Side-chain substitutions in an antibody Fv directed at a DUF2188 domain-containing protein

The site on this DUF2188 domain-containing protein poses a mixed chemical problem. A helix and a neighbouring strand present aromatic and aliphatic side chains, while charged and polar groups line the margins, so a binder has to cover a nonpolar surface and also accommodate its polar surroundings. All structures and binding effects described here come from computation and would have to be checked by experiment.

Target sequence: MAVDDVETYCENGIWKTRWRHSTNPFAVGGEKERQVSQGATVASWYGVDHIITNPDGTTAEHNSYCDRRESDAS

Starting Fv: VH: EVQLVQSGAEVKKPGSSVKVSCKASGGSFSKSVNSWVRQAPGQGLEWMGVIFPAISTTNYAQKFQGRVTITADESTSTAYMELSSLRSEDTAVYYCARLVYDADGPGYWGQGTLVTVSS VL: NFMLTQPHSVSESPGKTVTISCTRSSGSINRRLLQWYQQRPGSAPTTVIYEGSKRPSGVPDRFSGSIDSSSNSASLTISGLKTEDEADYYCQSRDASLKIAVFGGGTKLTVL

The two are predicted to dock like this:
Amino acid sequence: MAVDDVETYCENGIWKTRWRHSTNPFAVGGEKERQVSQGATVASWYGVDHIITNPDGTTAEHNSYCDRRESDAS
Amino acid sequence: EVQLVQSGAEVKKPGSSVKVSCKASGGSFSKSVNSWVRQAPGQGLEWMGVIFPAISTTNYAQKFQGRVTITADESTSTAYMELSSLRSEDTAVYYCARLVYDADGPGYWGQGTLVTVSS
Amino acid sequence: NFMLTQPHSVSESPGKTVTISCTRSSGSINRRLLQWYQQRPGSAPTTVIYEGSKRPSGVPDRFSGSIDSSSNSASLTISGLKTEDEADYYCQSRDASLKIAVFGGGTKLTVL
């Protein structure tokens, strides 16, 4: 059983949030900020990472709520 | 400050259903997490399930899968827990709780709702 | 699924220190997902520790929490015991893979 992270992304102009290993989003629509907030809440509850992906597919933010991750590399 | 206010005590017959409400005030309902926990007389706390109210995503404890339905209404900042096919061992105090939100808001509990199942 | 095992009861005199354990049966304890609750008779539970060791605002600093990875357990430590600390205490952990939460069986603290 692998731990799944949360991803907020944009597809065809529509902001969505999913479990990264799932093809289907669990939240769709509204402004980017609303989807980011919903994704952060889910990720925080389960202590997993929250990845925010730009419309071009690049990573905009990578926020860790996981105890085992190094959140400060400096 | 977040407050969770639950509906009043109920007496139910076996085989019926109960729906308990939990109204949140303060804080952001769209960022909240609502969990339901019950406690039978003289017993410990038992987790039933969770909802993320803004998106209506739920997860239930296996024991209650198929009998419990947790819902939320963002417009009224209210979550609901419905338990069906009631039996005497469902007699308990039912709590709604917001167990984790962020570093400064670690959890709030409603006052509890006594549900008594008797014939 | 997993269990969180706590002692059924502990007791100690005012001014002393107690430690309540919480051992996870399978899978590793995740500090970020572990909380402790206090429940006084007739009242709803309240959070005294979150993320394994952090105190909510208003909880006295004599309450502390820790994790011991080698024994796969968490501990709640209450120093300077007061009679108002007499309550039931529960640990709780969420699990991201199972998408559930589990409470420990509870510990009755008596302050003599």
């Amino acid at each position: 059983m692998a731990v799944d992270d949360v991803e907020t992304y944009c597809e065809n102009g529509i902001w969505k949030t999913r479990w990264r290993h799932s093809t289907n989003p669990f939240a769709v629509g509204g402004e980017k900020e609303r989807q980011v907030s919903q994704g952060a809440t889910v990720a925080s509850w389960y202590g997993v990472d929250h990845i925010i992906t730009n419309p071009d597919g690049t990573t905009a933010e990578h926020n860790s709520y996981c105890d085992r991750r190094e959140s400060d590399a400096s | 400050e977040v407050q969770l206010v639950q509906s009043g005590a109920e007496v139910k017959k076996p085989g019926s259903s109960v729906k308990v409400s939990c109204k949140a005030s303060g804080g952001s309902f769209s960022k909240s997490v609502n969990s339901w926990v019950r406690q039978a007389p003289g017993q410990g706390l038992e987790w039933m399930g969770v909802i993320f109210p803004a998106i209506s995503t739920t997860n239930y404890a296996q024991k209650f899968q198929g009998r419990v339905t947790i819902t939320a209404d963002e417009s009224t900042s209210t979550a609901y827990m419905e338990l069906s096919s009631l039996r005497s061992e469902d007699t308990a105090v039912y709590y709604c709780a917001r167990l984790v939100y962020d570093a400064d808001g670690p959890g709030y509990w409603g006052q509890g709702t006594l549900v008594t199942v008797s014939s | 699924n997993f269990m969180l095992t706590q002692p059924h009861s502990v007791s100690e005199s005012p001014g002393k220190t107690v430690t309540i354990s919480c051992t996870r049966s399978s899978g590793s304890i995740n500090r970020r997902l572990l909380q402790w609750y206090q429940q006084r008779p007739g009242s709803a539970p309240t959070t005294v520790i979150y993320e394994g060791s952090k105190r909510p605002s208003g909880v006295p600093d004599r309450f502390s929490g820790s994790i011991d990875s080698s024994s796969n357990s968490a501990s709640l430590t209450i120093s300077g015991l007061k009679t108002e600390d007499e309550a039931d205490y529960y640990c709780q952990s969420r699990d991201a893979s199972l998408k559930i939460a589990v409470f420990g069986g509870g510990t009755k603290l008596t302050v003599l």

Residues are numbered sequentially along each chain, with no antibody numbering scheme. Binder residues carry the prefix VH or VL, and residues without a prefix belong to the target. In the starting model, VH CDR-H2 lies against the helix bearing T41, V42, W45 and Y46, VL CDR-L3 also meets W45 and Y46, and VL CDR-L1 reaches the loop from Y65 to D67. Each mutant is compared with the reference, the best design up to that point, which is initially the starting Fv.

1. VH F52Y adds a hydroxyl to a CDR-H2 ring that rests against T41, V42, W45 and Y46. The mutant is predicted to bind much more weakly. It yields no reliable model of the complex, so its contacts are unknown. A reasonable inference is that this largely nonpolar pocket has neither room nor a hydrogen-bond partner for the hydroxyl.

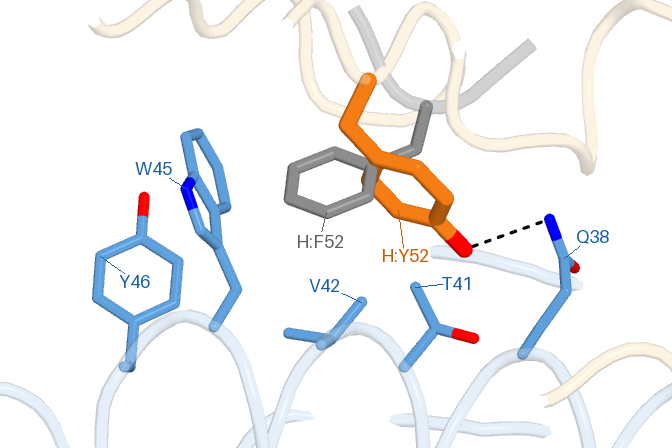
VH F52Y beside Q38, T41, V42, W45 and Y46, with the old side chain in gray, the new one in orange and target residues in blue. Throughout, dashed lines are the polar contacts of just the one model drawn; the text counts only contacts that most of the models share.

2. VH N59V replaces a CDR-H2 amide that hydrogen-bonds to Y46. Predicted affinity falls, and the binding geometry becomes uncertain. The valine side chain cannot form a hydrogen bond, so the cost probably reflects the loss of a polar partner for Y46.

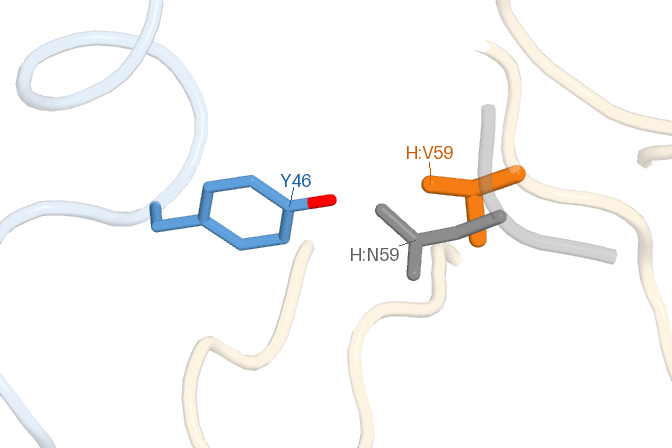
VH N59V and target residue Y46.

3. VL A96L enlarges a CDR-L3 methyl group that touches Y46. The substitution is predicted to be harmful. The mutant cannot be placed on the target with confidence, but leucine may be too bulky for the space that alanine occupies.

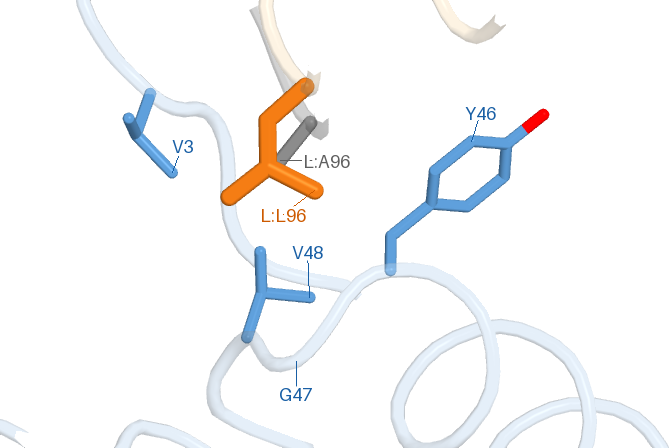
VL A96L, laid onto the reference pose, near V3, Y46, G47 and V48.

4. VL L33E puts a carboxylate in place of a CDR-L1 leucine that lies against Y46 and G47. This mutant is predicted to bind more weakly. No dependable pose emerges, although a likely penalty is the removal of water from a charged group at a contact that offers no opposite charge.

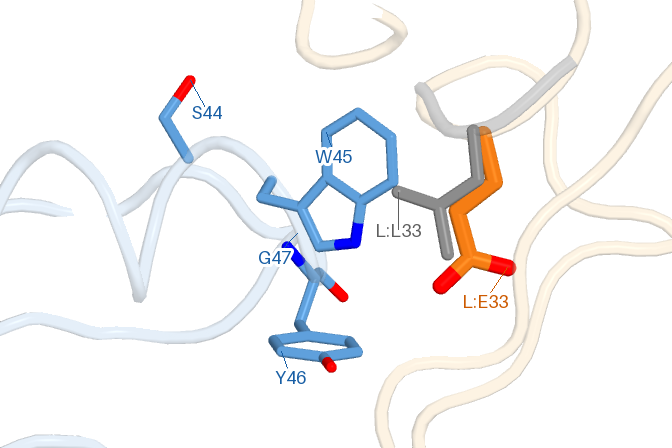
VL L33E, laid onto the reference pose, with S44, W45, Y46 and G47.

5. VH K31H changes a CDR-H1 residue whose backbone hydrogen-bonds to T41. Predicted affinity drops, and the modelled complex is too uncertain to interpret. Histidine retains the same backbone groups, so the known contact does not explain the result.

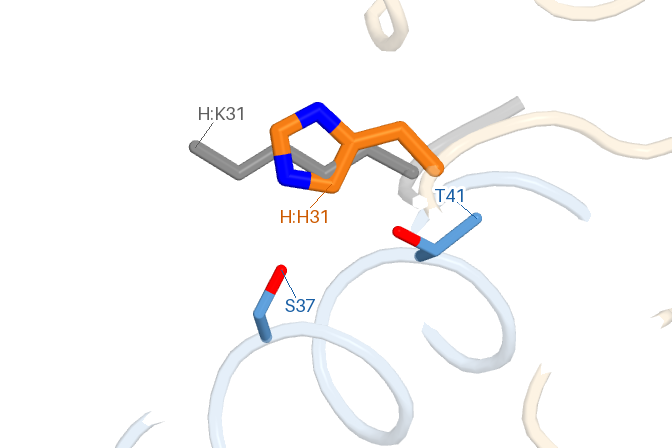
VH K31H, superimposed on the reference pose, near S37 and T41.

6. VH F52D exchanges the ring that contacts T41, V42, W45 and Y46 for a short acidic side chain. Predicted affinity falls steeply, and no trustworthy pose is obtained. Aspartate and tyrosine differ greatly in size but both bring in a polar group, which suggests that this pocket needs a wholly nonpolar occupant.

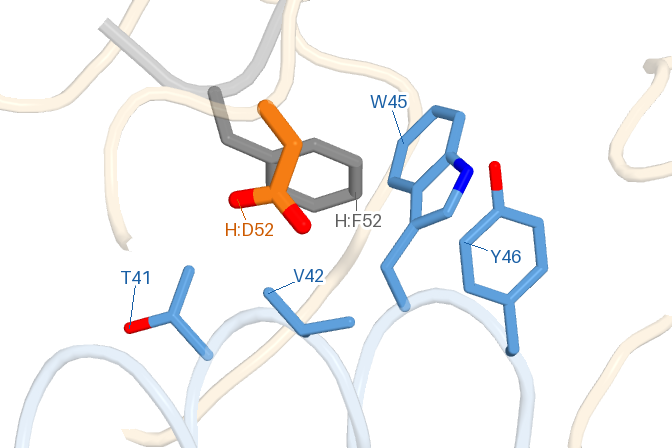
VH F52D, superimposed on the reference pose, among T41, V42, W45 and Y46.

7. VL S97M lengthens a CDR-L3 serine that only grazes M1, A2 and V3. The substitution is predicted to be harmless but brings no clear gain, and the starting Fv remains the reference. VL M97 rests on M1 and VL A96 gains contact with V3, while the salt bridge from VL R31 to D67 is lost. These changes may cancel, or contact with a potentially mobile chain end may be worth little.

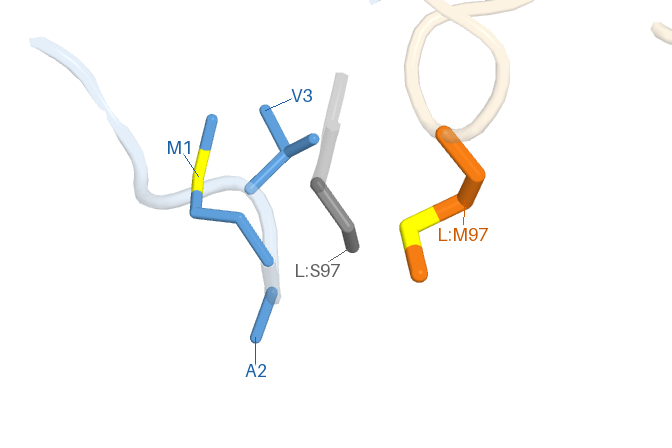
VL S97M beside M1, A2 and V3.

8. VH T57M lengthens a CDR-H2 threonine that makes only marginal contact with F26. The mutant is predicted to bind much more tightly and becomes the reference. VH M57 lies against both F26 on the strand and V42 on the helix. Its flexible, nonpolar side chain probably fills space that threonine cannot reach, extending the hydrophobic surface already buried by VH F52 and VH I55.

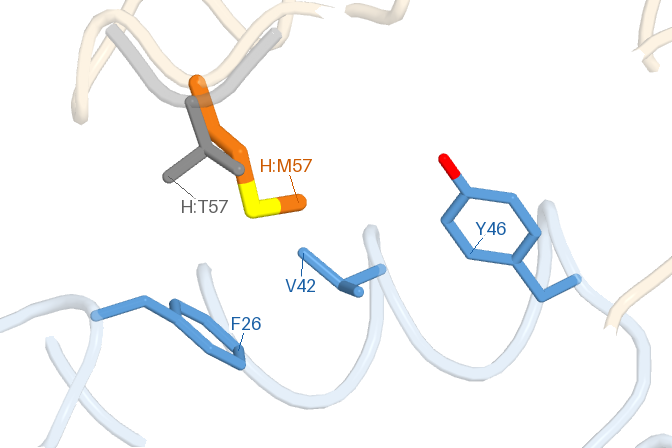
VH T57M with F26, V42 and Y46.

9. VH F52Y, now in the presence of VH M57, again alters the ring that sits against T41, V42, W45 and Y46. It is predicted to be strongly harmful, and again the complex cannot be modelled reliably. The same result in both backgrounds suggests that intolerance of the hydroxyl is a property of the pocket itself.

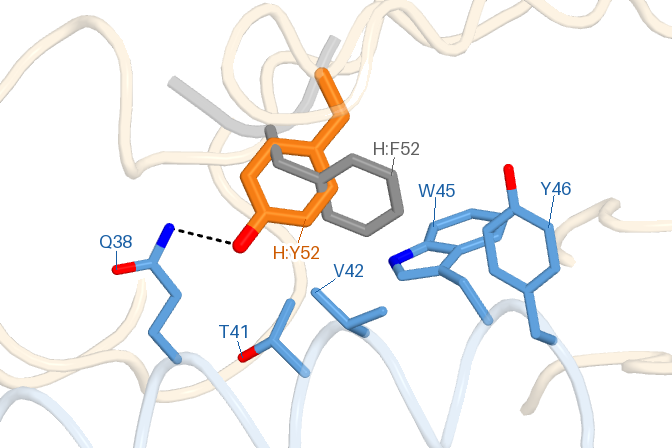
VH F52Y with Q38, T41, V42, W45 and Y46.

10. VL A96M places a long, unbranched side chain where alanine meets Y46. Predicted affinity falls. VL M96 keeps the Y46 contact and also reaches V48, so the contacts alone do not account for the loss. Since leucine is also disfavored here, added bulk seems a more likely cause than branching.

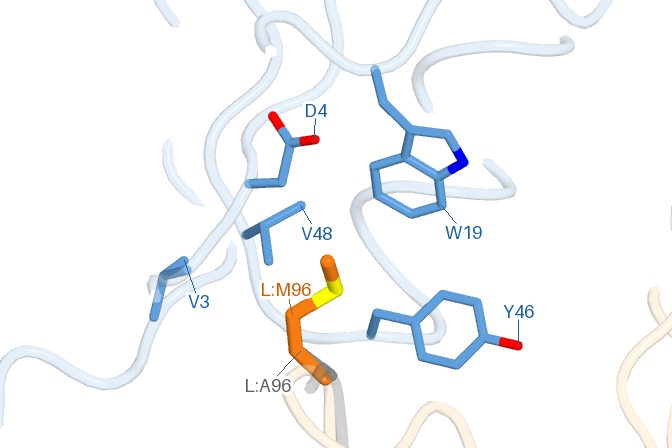
VL A96M among V3, D4, W19, Y46 and V48.

11. VH I55A shortens a CDR-H2 side chain that contacts F26, A27 and Q38. This mutant is predicted to bind far more weakly. VH A55 still touches Q38 but no longer reaches F26 or A27. Isoleucine appears to matter because it spans helix and strand, covering nonpolar surface that a methyl group leaves open.

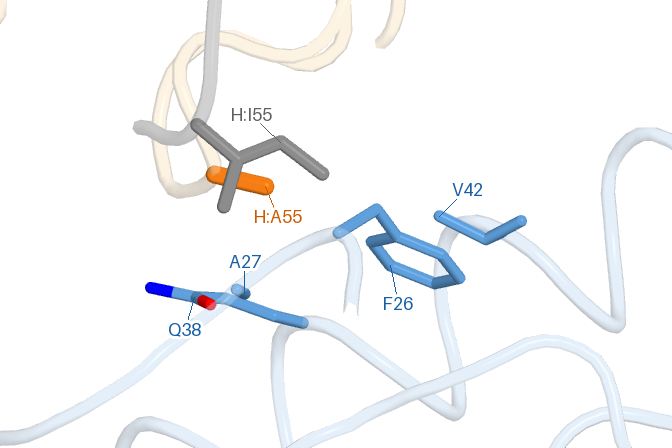
VH I55A with F26, A27, Q38 and V42.

12. VH S32R introduces a long, positively charged side chain at a CDR-H1 serine that just brushes T41. Predicted affinity falls sharply. VH R32 lies close to the likewise positive R34, and the Fv shifts on the target. VH I55 loses A27 and Q38, and VH A54 also loses Q38. New contacts form from VH V33 to T41 and from VH I55 to Y46, along with a hydrogen bond from the VH A103 backbone to S37. Charge repulsion and bulk plausibly displace CDR-H2, at a cost that the new contacts do not repay.

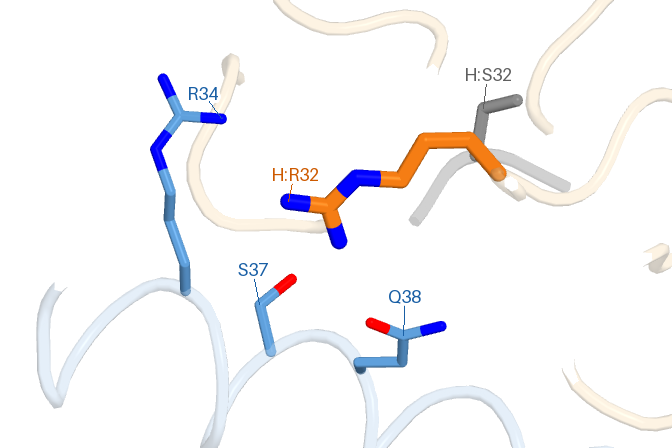
VH S32R near R34, S37 and Q38, with the reference laid onto the mutant's pose.

13. VL R32A trims a CDR-L1 arginine that runs along Y65, C66 and D67. Predicted affinity is essentially unchanged, and the substitution is not carried forward. VL A32 retains only the C66 contact, while VL E51 now meets R68 and forms a salt bridge with it. Either that pairing compensates, or the arginine contributes less than its broad contact suggests.

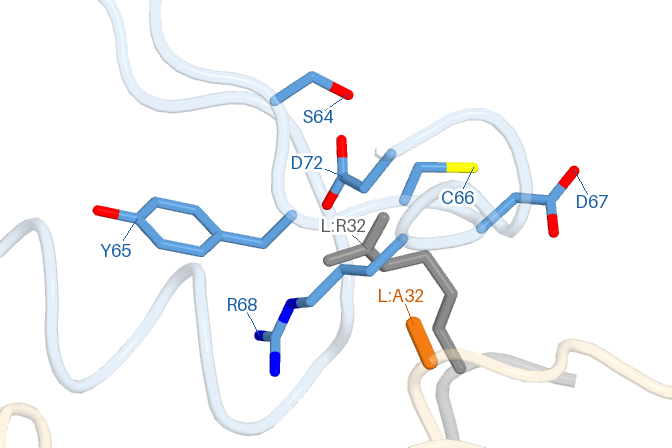
VL R32A beside S64, Y65, C66, D67, R68 and D72.

14. VL A96L replaces the alanine next to Y46, this time in the reference carrying VH M57. The mutant is predicted to bind more weakly. Here a pose is available, and it shows VL L96 against W19, Y46 and V48. Every enlargement tested at this position is unfavorable, which suggests that the extra contact comes with crowding or strain in CDR-L3.

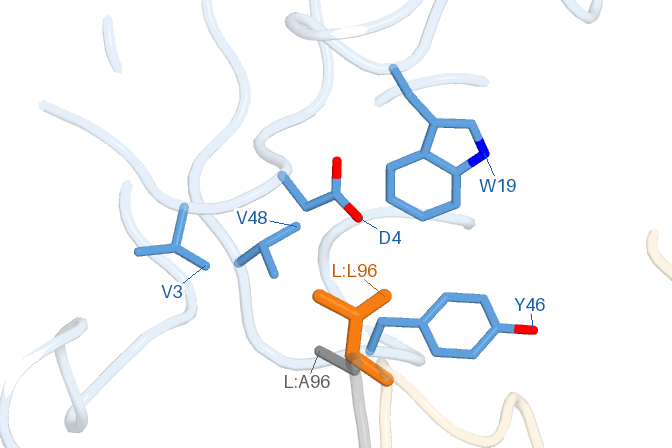
VL A96L among V3, D4, W19, Y46 and V48.

15. VH L99W installs an indole at a CDR-H3 leucine that touches W45 in the starting model but has no consistent target contact in the current reference. Predicted affinity rises, and the mutant becomes the reference. VH W99 lies against S44 and W45, and VH Y101 gains contact with A40, T41 and S44. Meanwhile VH A54 loses Q38, VH V100 loses W45, and the salt bridge from VH E74 to R34 disappears. The larger ring probably helps both by reaching the helix itself and by reseating CDR-H3 along it.

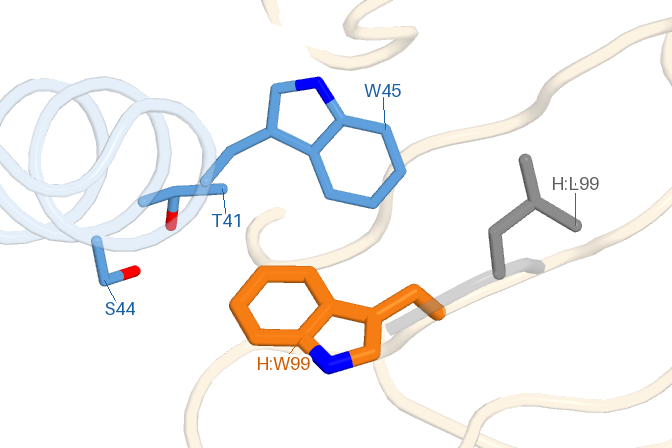
VH L99W near T41, S44 and W45, with the preceding design laid onto the mutant's pose.

16. VH G107E and VL L33V are made together. The CDR-H3 glycine has no stable contact with the target, and the CDR-L1 leucine rests on Y46. The pair is predicted to be helpful, and both substitutions are kept. VH E107 lies against W45, and VL V33 maintains the Y46 contact. Elsewhere, VL N30 gains a hydrogen bond to the G47 backbone and contact with C66, while VL K99 loses Y46 and VL R24 approaches the like-charged R68. The benefit may come from fuller coverage of W45, from a closer fit of CDR-L1, or from both, since neither substitution is tested alone.

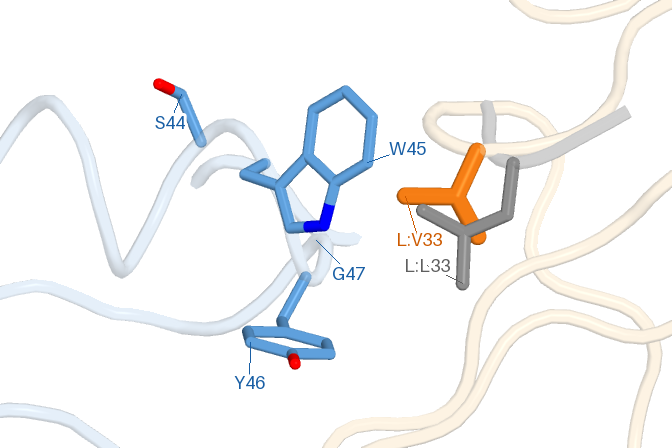
VL L33V with S44, W45, Y46 and G47.

The best design overall carries VH T57M, VH L99W, VH G107E and VL L33V. It is predicted to bind much more tightly than the starting Fv, and its interface is modelled with confidence.

Final Fv: VH: EVQLVQSGAEVKKPGSSVKVSCKASGGSFSKSVNSWVRQAPGQGLEWMGVIFPAISMTNYAQKFQGRVTITADESTSTAYMELSSLRSEDTAVYYCARWVYDADGPEYWGQGTLVTVSS VL: NFMLTQPHSVSESPGKTVTISCTRSSGSINRRVLQWYQQRPGSAPTTVIYEGSKRPSGVPDRFSGSIDSSSNSASLTISGLKTEDEADYYCQSRDASLKIAVFGGGTKLTVL

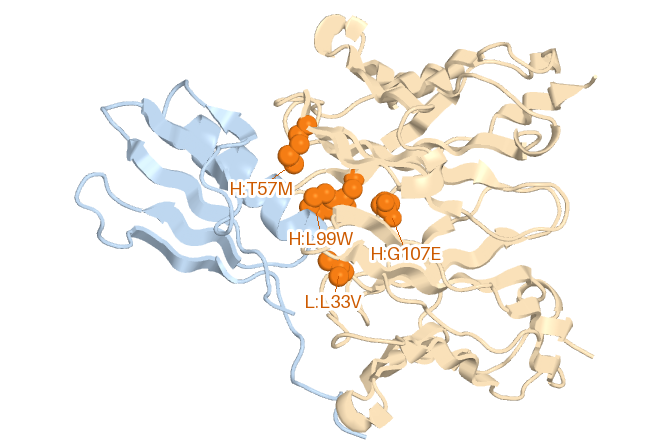
The whole final complex, with the target in pale blue, the binder in pale orange and side chains that differ from the starting Fv as orange spheres.

For this target, the predictions favor a binder that covers the nonpolar surface between helix and strand with well-fitted hydrophobic side chains. CDR-H2 carries much of that task, with phenylalanine at VH 52 against V42, W45 and Y46, isoleucine at VH 55 reaching F26 and A27, and methionine at VH 57 bridging F26 and V42. Around W45, the models favor a large aromatic residue at VH 99, accompanied by VH V33, VH V50 and VL R94, with VH Y101 further along the helix. Around Y46, they favor a hydrogen-bonding side chain at VH 59, a small one at VL 96 and an aliphatic one at VL 33. Valine at VL 33 and glutamate at VH 107 are supported only as a pair.

The predictions disfavor polar groups at VH 52, truncation of VH 55, added bulk at VL 96, a carboxylate at VL 33, histidine at VH 31 and a long cationic side chain at VH 32 near R34. VL 32 and VL 97, which face the Y65 to D67 loop and the target's N terminus respectively, each tolerate the substitution tested. Additional contact does not by itself raise predicted affinity, and the clearest gains come where a larger side chain reaches nonpolar surface that the original residue leaves largely untouched.